Student: The surface this binder covers mixes exposed aromatic rings with charged and polar side chains, mostly on helices and loops. It belongs to an archaeal glutathione S-transferase, and the binder is a 66-residue minibinder.

Target sequence: MYRLIYFSSAGRAEAIRIALDISNLPWENVIVDFSEYSEMRDSKKLPWGLLPALETPSGILSESSAILRYIGNMTFLNPDDEWLAAKVDECLDAISDMSNILTETFRINDVDEKISARKILVSPGGKLSKSYDIFCEKLENSKTGWIAGTEKPSIADIRLFSDCFGLVSGNYDGIDTSLIDGRDILLDFHSRVSSIPEIYSRYKDMKEDSIRWVYCPDAFTK

Starting binder: MSKDSPDNRANMEALAKALLEGGEKDFPAIQKQVDLVSIIHQYKDELVEIFKENGRDFEEELKKIL

Computed backbone of the complex, before any changes:
């Protein structure tokens, strides 16, 4: 039994939740509040003091990319071929770099200042907008249609789906869906990933006010 | 069906409880992982009400944390 420990939000855990659902591994979604997190951290139960953490029969693993690689390597979500596995790792690191652009703004306590900083990031030529341009180009040039060039979706595709659509969910002040407007290759990617049976089943009945509405198969069909 | 949503009242009550019980101590570590300022901003009206129900002033308590 695997136990994924995280806050109620999508955040850095959502790709892991999706990967576990696709993998058919027996797992439990352990939601903790901030007080429970603080107790775990203070009791030295977290390897690096942060969430998400995955409890496994072998011990506790943390760091979201490491957890994804672990799941991918135990399952069909990472290729056996050495070169393709390296391309998956490369994509995971690039996606983490993109998501860290947002994460660096979390420490801005003034709301107007935070929004202004984020508006620069998502504007044409901004760091987030440029990162989205790169992922769109890689998807467009992929012969398989998957971000790392694997024949089937990999943990890199799951992470890209989670992170790039999570960023435009409305959960982060100053960032809205305009970041993905006109990016047809990315909207096609959304359609393909959200149609995977386990992912479809996970999100199809979520309401419009859900923090996870962006993962619904109909989220961007207008 | 989703226990994952911070959109509902129960999630806001859990957040308010965490802020009132240990917010000053824990906020910096949580802020590294979660966009707390955006969450607080988006759900301010509910948090103000919950703090008031607990005999606390939201703005005064938040100043101690931020």
């Amino acid at each position: 039994m695997y136990r994924l420990i995280y806050f109620s939000s999508a955040g850095r855990a959502e790709a892991i939740r999706i990967a576990l659902d696709i993998s058919n591994l027996p797992w439990e979604n352990v939601i903790v509040d901030f007080s429970e997190y603080s107790e775990m951290r203070d009791s030295k139960k977290l390897p690096w003091g942060l969430l998400p953490a995955l409890e496994t029969p072998s011990g506790i693993l943390s760091e979201s990319s490491a957890i994804l690689r672990y799941i991918g390597n135990m399952t069909f979500l990472n290729p056996d071929d050495e070169w393709l596995a390296a391309k998956v790792d490369e994509c995971l690191d690039a996606i983490s770099d993109m998501s860290n652009i947002l994460t660096e703004t979390f420490r801005i306590n003034d709301v107007d200042e935070k929004i202004s900083a984020r508006k620069i990031l998502v504007s044409p030529g901004g760091k987030l907008s440029k990162s989205y341009d790169i992922f769109c180009e890689k998807l467009e040039n992929s012969k398989t249609g998957w971000i790392a060039g694997t024949e089937k979706p990999s943990i890199a595709d799951i992470r890209l789906f989670s992170d790039c659509f999570g960023l435009v969910s409305g959960n982060y002040d100053g960032i809205d869906t305009s970041l993905i407007d006109g990016r047809d290759i990315l909207l096609d990617f959304h359609s393909r990933v959200s149609s995977i049976p386990e992912i479809y089943s996970r999100y199809k009945d979520m309401k419009e006010d859900s923090i996870r509405w962006v993962y619904c198969p109909d989220a961007f069909t207008k | 069906m989703s226990k994952d949503s911070p959109d509902n009242r129960a999630n806001m009550e859990a957040l308010a409880k965490a802020l009132l019980e240990g917010g000053e101590k824990d906020f910096p570590a949580i802020q590294k992982q979660v966009d707390l300022v955006s969450i607080i901003h988006q759900y301010k009206d509910e948090l103000v009400e919950i703090f008031k129900e607990n005999g606390r002033d939201f703005e005064e308590e938040l100043k101690k944390i931020l």

How are the variants judged?

Tutor: Every structure and every effect on binding here is computed, not measured. Each variant is compared with the working design, the best one up to that point.

Student: Which way does affinity move with Lys32→Asp, in the binder's second helix?

Tutor: Sharply downward, in the prediction. Lys32 only grazes the target's Phe106, yet with aspartate the binder has no reliable placement. The charge reversal may matter, but so slight a contact doesn't explain the loss.

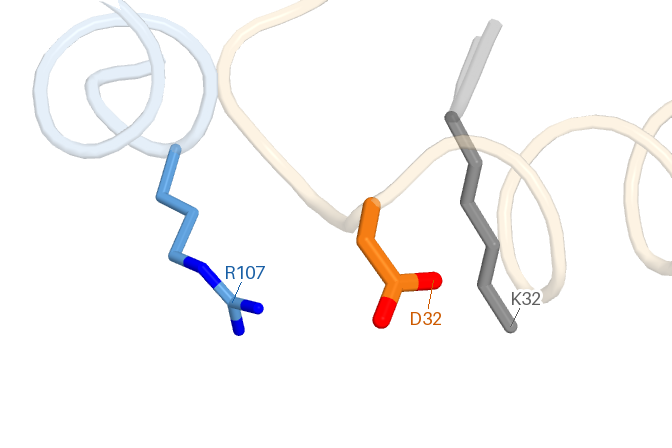
Lys32→Asp near target Arg107, with the old side chain gray, the new one orange and the target's residue blue. Here and below, any dashes link polar atoms that lie close in one sampled model; the text follows the consensus of the predictions, so the two can differ.

Student: True or false: Lys25→Tyr, in the same helix, makes it a weaker binder.

Tutor: True, it is predicted to be far weaker. Lys25 forms a salt bridge with the target's Asp42, which neutral tyrosine cannot reproduce, and no dependable pose emerges. The missing charge or the ring's bulk could be responsible.

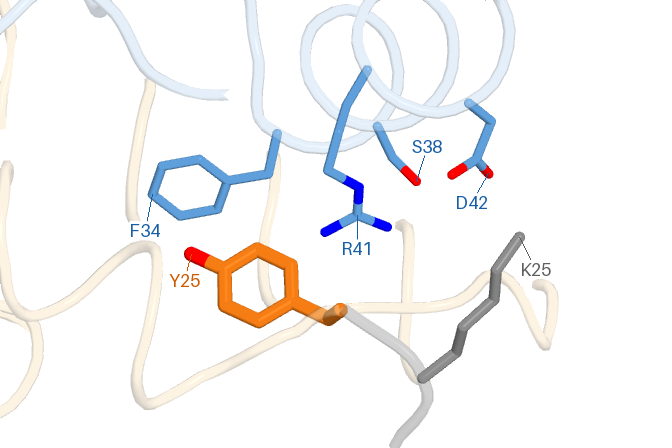
Lys25→Tyr laid onto the earlier pose, with target Phe34, Ser38, Arg41 and Asp42.

Student: Does Val37→Leu, in the third helix, weaken binding?

Tutor: Yes, modelled binding falls steeply. Val37 rests against the target's Asn109 and Lys114, and with leucine the docking becomes uncertain. Leucine reaches farther, so the space may suit only a compact side chain.

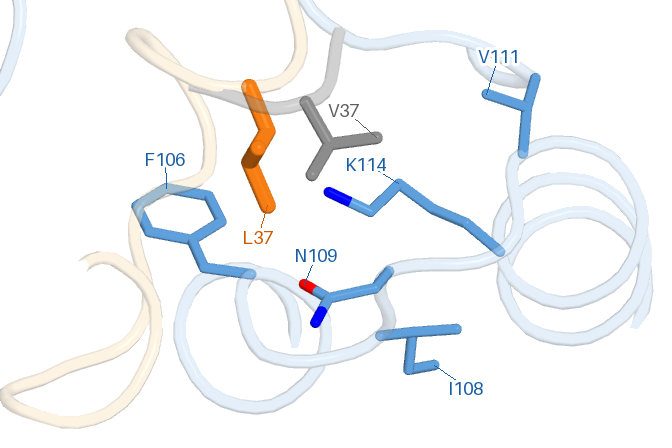
Val37→Leu laid onto the earlier pose, with target Phe106, Ile108, Asn109, Val111 and Lys114.

Student: Where does affinity go with Pro6→Ala, in the first helix?

Tutor: Nowhere much, by the computation. Neither residue keeps a consistent contact with the target, which may be why. The starting sequence remains the working design.

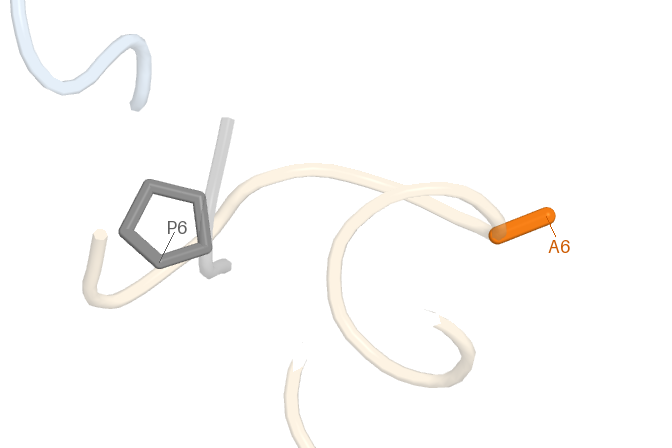
Pro6→Ala, with the old binder laid onto the new pose and no target residue close enough to draw.

Student: True or false: Gln33→Ile, in the second helix, makes it a weaker binder.

Tutor: True, its expected affinity is far lower. Gln33 lies against the target's Phe7, Tyr37 and Leu50, and hydrogen-bonds to Tyr37 and the Leu51 backbone. Isoleucine's side chain cannot make those bonds, which probably explains why no convincing pose remains.

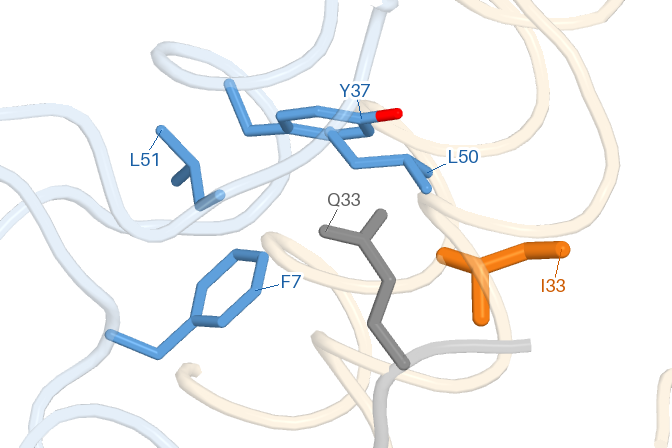
Gln33→Ile laid onto the earlier pose, with target Phe7, Tyr37, Leu50 and Leu51.

Student: Does Asp7→Glu, in the first helix, weaken binding?

Tutor: No, it is predicted to strengthen it greatly. Asp7 has no lasting contact. Glu7 forms a salt bridge with the target's Arg212, packs against Ser210 and Ile211, and hydrogen-bonds to Ser210 and the Ile211 backbone, while its own backbone bonds to target Ser8. The extra methylene plausibly brings the charge within reach.

The pose also shifts. Binder Met1 and Ser2 gain hydrogen bonds, while Ala18, Gln31 and Gln33 each lose packing against an aromatic target residue. Glu7 joins the working design.

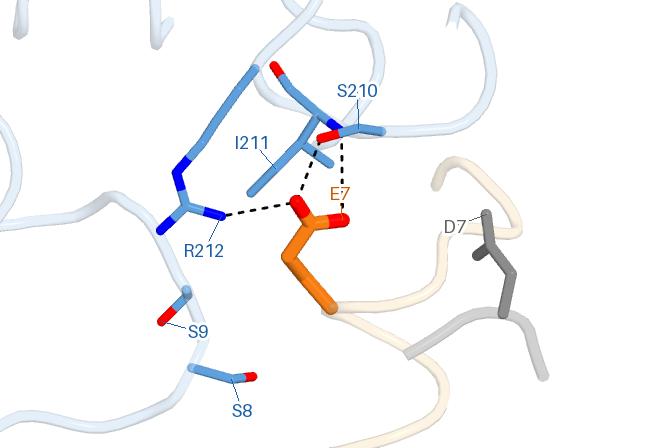
Asp7→Glu, with the old binder laid onto the new pose, near target Ser8, Ser210, Ile211 and Arg212.

Student: With Glu7 in place, which way does affinity move with Ser38→Tyr, in the binder's third helix?

Tutor: Far downward, as modelled. Serine just brushes the target's Lys114 and Arg118, whereas tyrosine presses against Asn171 and Asp173. Binder Ser2 trades a hydrogen bond to Asn171 for one to Asp173, and binder Lys3 loses its bonds to target Gly170 and Glu208. The ring seems to crowd the binder's N-terminus.

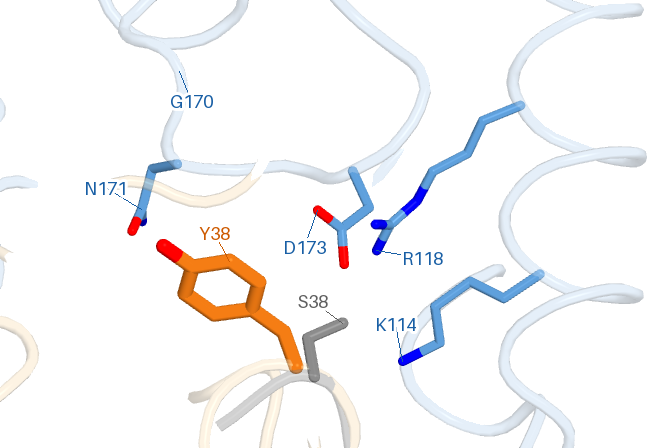
Ser38→Tyr with target Lys114, Arg118, Gly170, Asn171 and Asp173.

Student: True or false: Leu66→His, at the C-terminus, makes it a weaker binder.

Tutor: False; predicted binding hardly shifts. Leucine only skims the target's Asn109, and histidine holds no regular contact. Hydrogen bonds from binder Glu7 to target Ser8 and from binder Gln31 to Asn109 vanish without evident cost. Leucine stays.

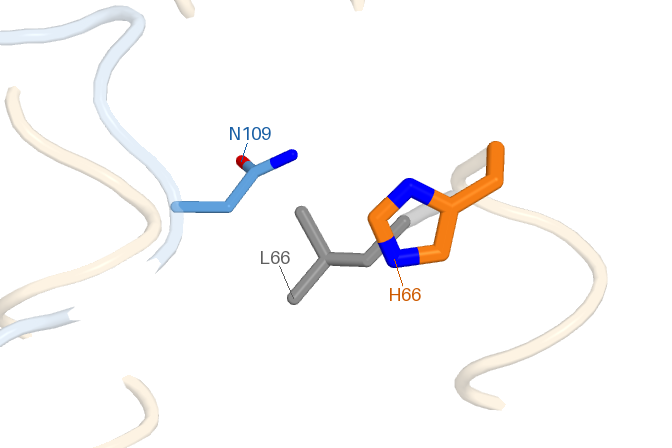
Leu66→His near target Asn109.

Student: Does Asp4→Tyr, in the N-terminal loop, weaken binding?

Tutor: Yes, severely, according to the prediction. Asp4 is only marginally in touch with the target's Asp209, and tyrosine finds no stable partner. Binder Gln31, Asp35 and Ser38 gain contacts, but Met1 and Ser2 lose their hydrogen bonds to the target loop bearing Asn171 and Asp173. The damage may therefore be indirect, through the shape of the N-terminus.

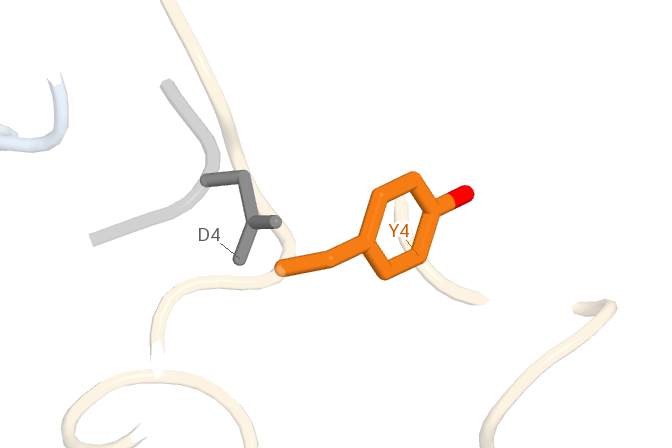
Asp4→Tyr, with the old binder laid onto the new pose and no target residue close enough to draw.

Student: In which direction does Ser2→Ile, also in the binder's N-terminal loop, move affinity?

Tutor: Upward, in the model. Ser2 hydrogen-bonds to the target's Asn171 and Asp173, while isoleucine lies across both and Tyr172. Burying more surface apparently outweighs those bonds. Binder Val37 also gains contact with target Val111, and Leu66 with Asn109. Ile2 is carried forward.

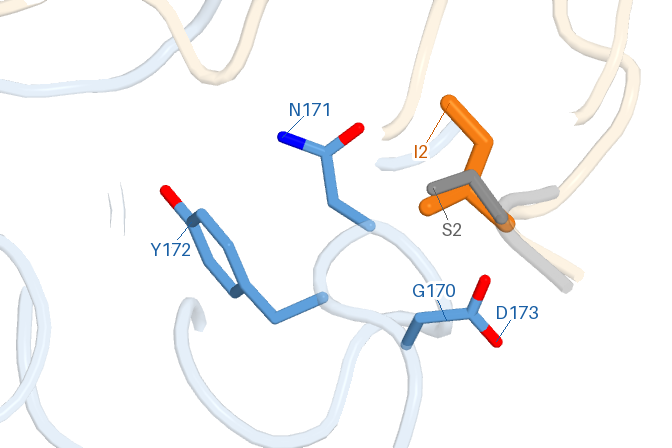
Ser2→Ile with target Gly170, Asn171, Tyr172 and Asp173.

Student: True or false: Gln31→Ser, in the second helix, loosens the binder's hold.

Tutor: False; computed binding is about the same. Glutamine hydrogen-bonds to the target's Asn109 and the Phe106 backbone, while serine scarcely reaches Phe106. Binder Glu7, Val37 and Leu66 each lose a contact too, so these interactions appear dispensable. Gln31 stays.

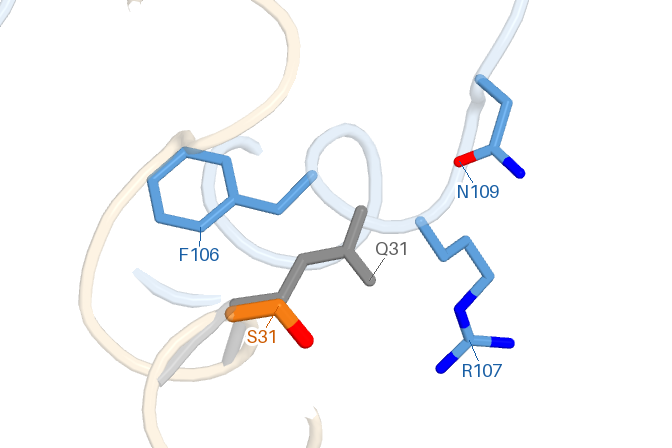
Gln31→Ser with target Phe106, Arg107 and Asn109.

Student: Does Ile2→Leu weaken binding?

Tutor: No, predicted binding looks unaffected. Leucine keeps the packing against target Asn171, though not against Tyr172 or Asp173. Hydrophobic bulk seems to count for more here than exact shape. The working design keeps isoleucine.

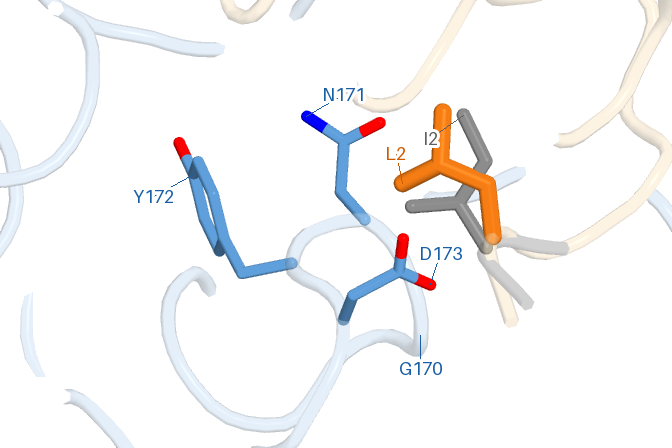
Ile2→Leu with target Gly170, Asn171, Tyr172 and Asp173.

Student: Which way does affinity go with Ile30→Trp, in the second helix?

Tutor: It is expected to stay put. Both residues sit against the target's Phe34 and Tyr37. Tryptophan adds a hydrogen bond to target Ser38, but binder Lys25 loses its salt bridge, and Asn11 and Asp26 lose some packing. Gains and losses may cancel, and Ile30 remains.

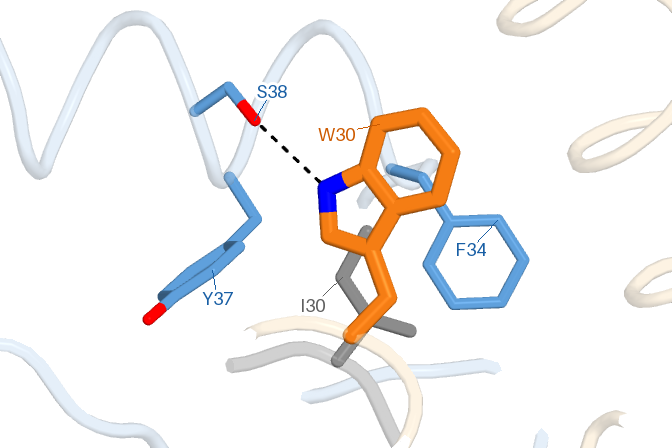
Ile30→Trp with target Phe34, Tyr37 and Ser38.

Student: True or false: Ala14→Ser, in the first helix, makes it a weaker binder.

Tutor: False, it is predicted to be stronger. Serine preserves alanine's packing against the target's Asp33 and Phe34 and adds a hydrogen bond to the Phe34 backbone. That bond, made with little added bulk, is the likely benefit, although binder Val37 loses contact with target Val111. Ser14 enters the working design.

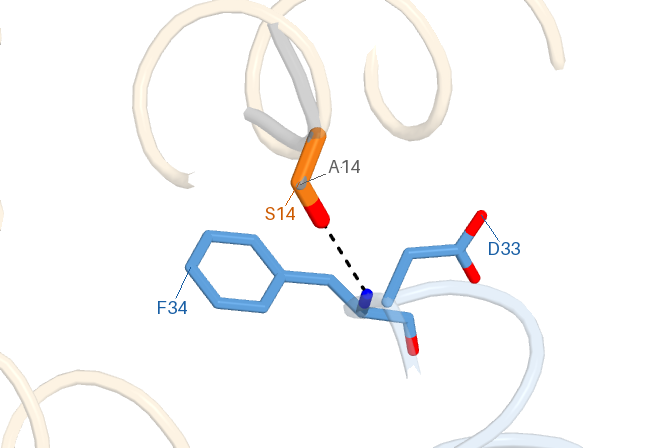
Ala14→Ser with target Asp33 and Phe34.

Student: Does Asp35→Leu, between the second and third helices, weaken binding?

Tutor: Yes, the predicted loss is large. Asp35 lies against the target's Phe106 and forms salt bridges with Lys114 and Arg118. With leucine there is no trustworthy pose, presumably because those positive charges lose their partner.

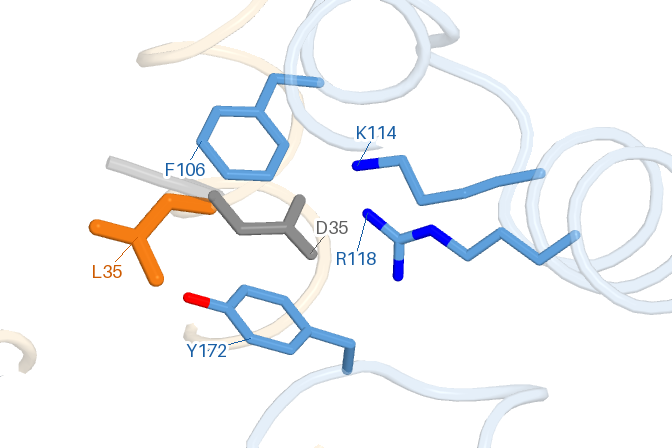
Asp35→Leu laid onto the earlier pose, with target Phe106, Lys114, Arg118 and Tyr172.

Student: Where does Asp26→Glu, in the second helix, take affinity?

Tutor: Downward, as computed. Both acids pair with the target's Arg41 and sit near the like-charged Asp42. Glutamate still touches target Ser38, but loses the hydrogen bond to it and the packing against Arg41. Binder Lys25 also loses its salt bridge, and Ala29 its contact with target Tyr37. Extra length seems to spoil a close fit.

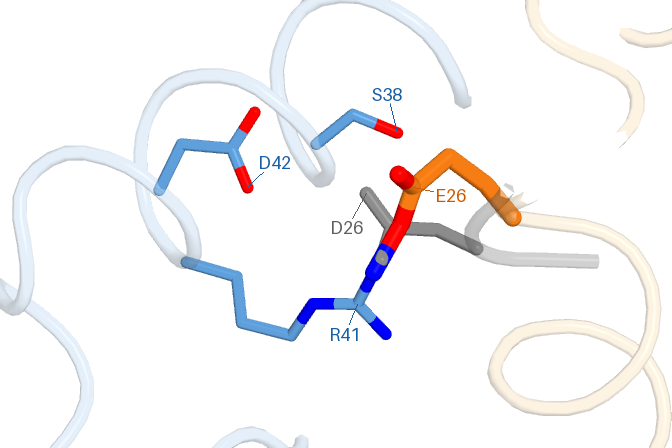
Asp26→Glu with target Ser38, Arg41 and Asp42.

Student: True or false: Gln31→Asn makes it a weaker binder.

Tutor: False; modelled binding barely changes. Asparagine keeps the hydrogen bond to the target's Phe106 backbone but not the one to Asn109, and binder Glu7, Asp26 and Ala29 each shed a contact. As with serine, a shorter polar residue seems tolerated. Gln31 is retained.

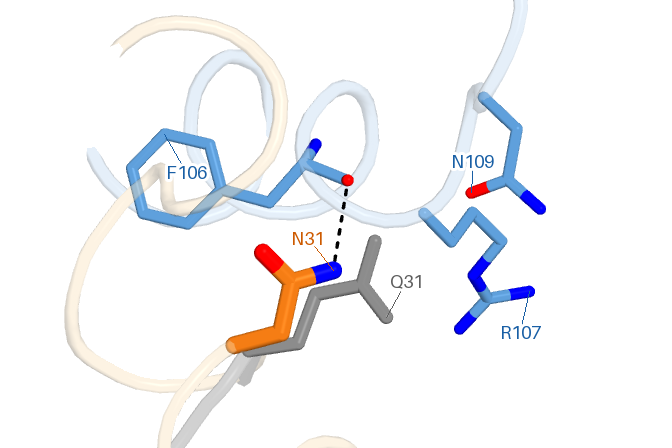
Gln31→Asn with target Phe106, Arg107 and Asn109.

Student: Which design is best overall?

Tutor: The one carrying Ser2→Ile/Asp7→Glu/Ala14→Ser. It is predicted to bind far better than the start, with a confidently modelled interface.

Final binder: MIKDSPENRANMESLAKALLEGGEKDFPAIQKQVDLVSIIHQYKDELVEIFKENGRDFEEELKKIL

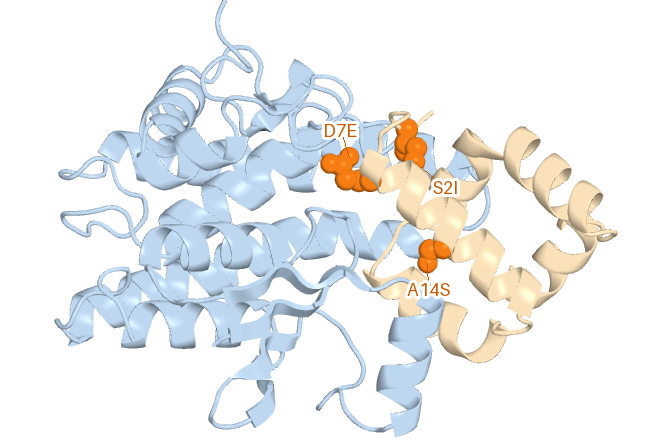
The final complex, with the target pale blue, the binder pale orange and the side chains of Ile2, Glu7 and Ser14 as orange spheres.

Student: So what does this target want from a binder?

Tutor: The predictions favor well-placed charges: binder Glu7 for the target's Arg212, the shorter Asp26 for Arg41, Asp35 for Lys114 and Arg118, and Lys25 for Asp42. They also favor isoleucine or leucine at binder position 2, a small hydroxyl at 14, a hydrogen-bonding glutamine at 33 and a compact valine at 37. Position 30 covers the target's Phe34 and Tyr37 with either hydrophobic residue tried, and positions 6, 31 and 66 tolerate their edits.

They disfavor tyrosine at 4, 25 or 38, aspartate at 32, hydrophobic replacements at 33 or 35, and longer side chains at 26 or 37.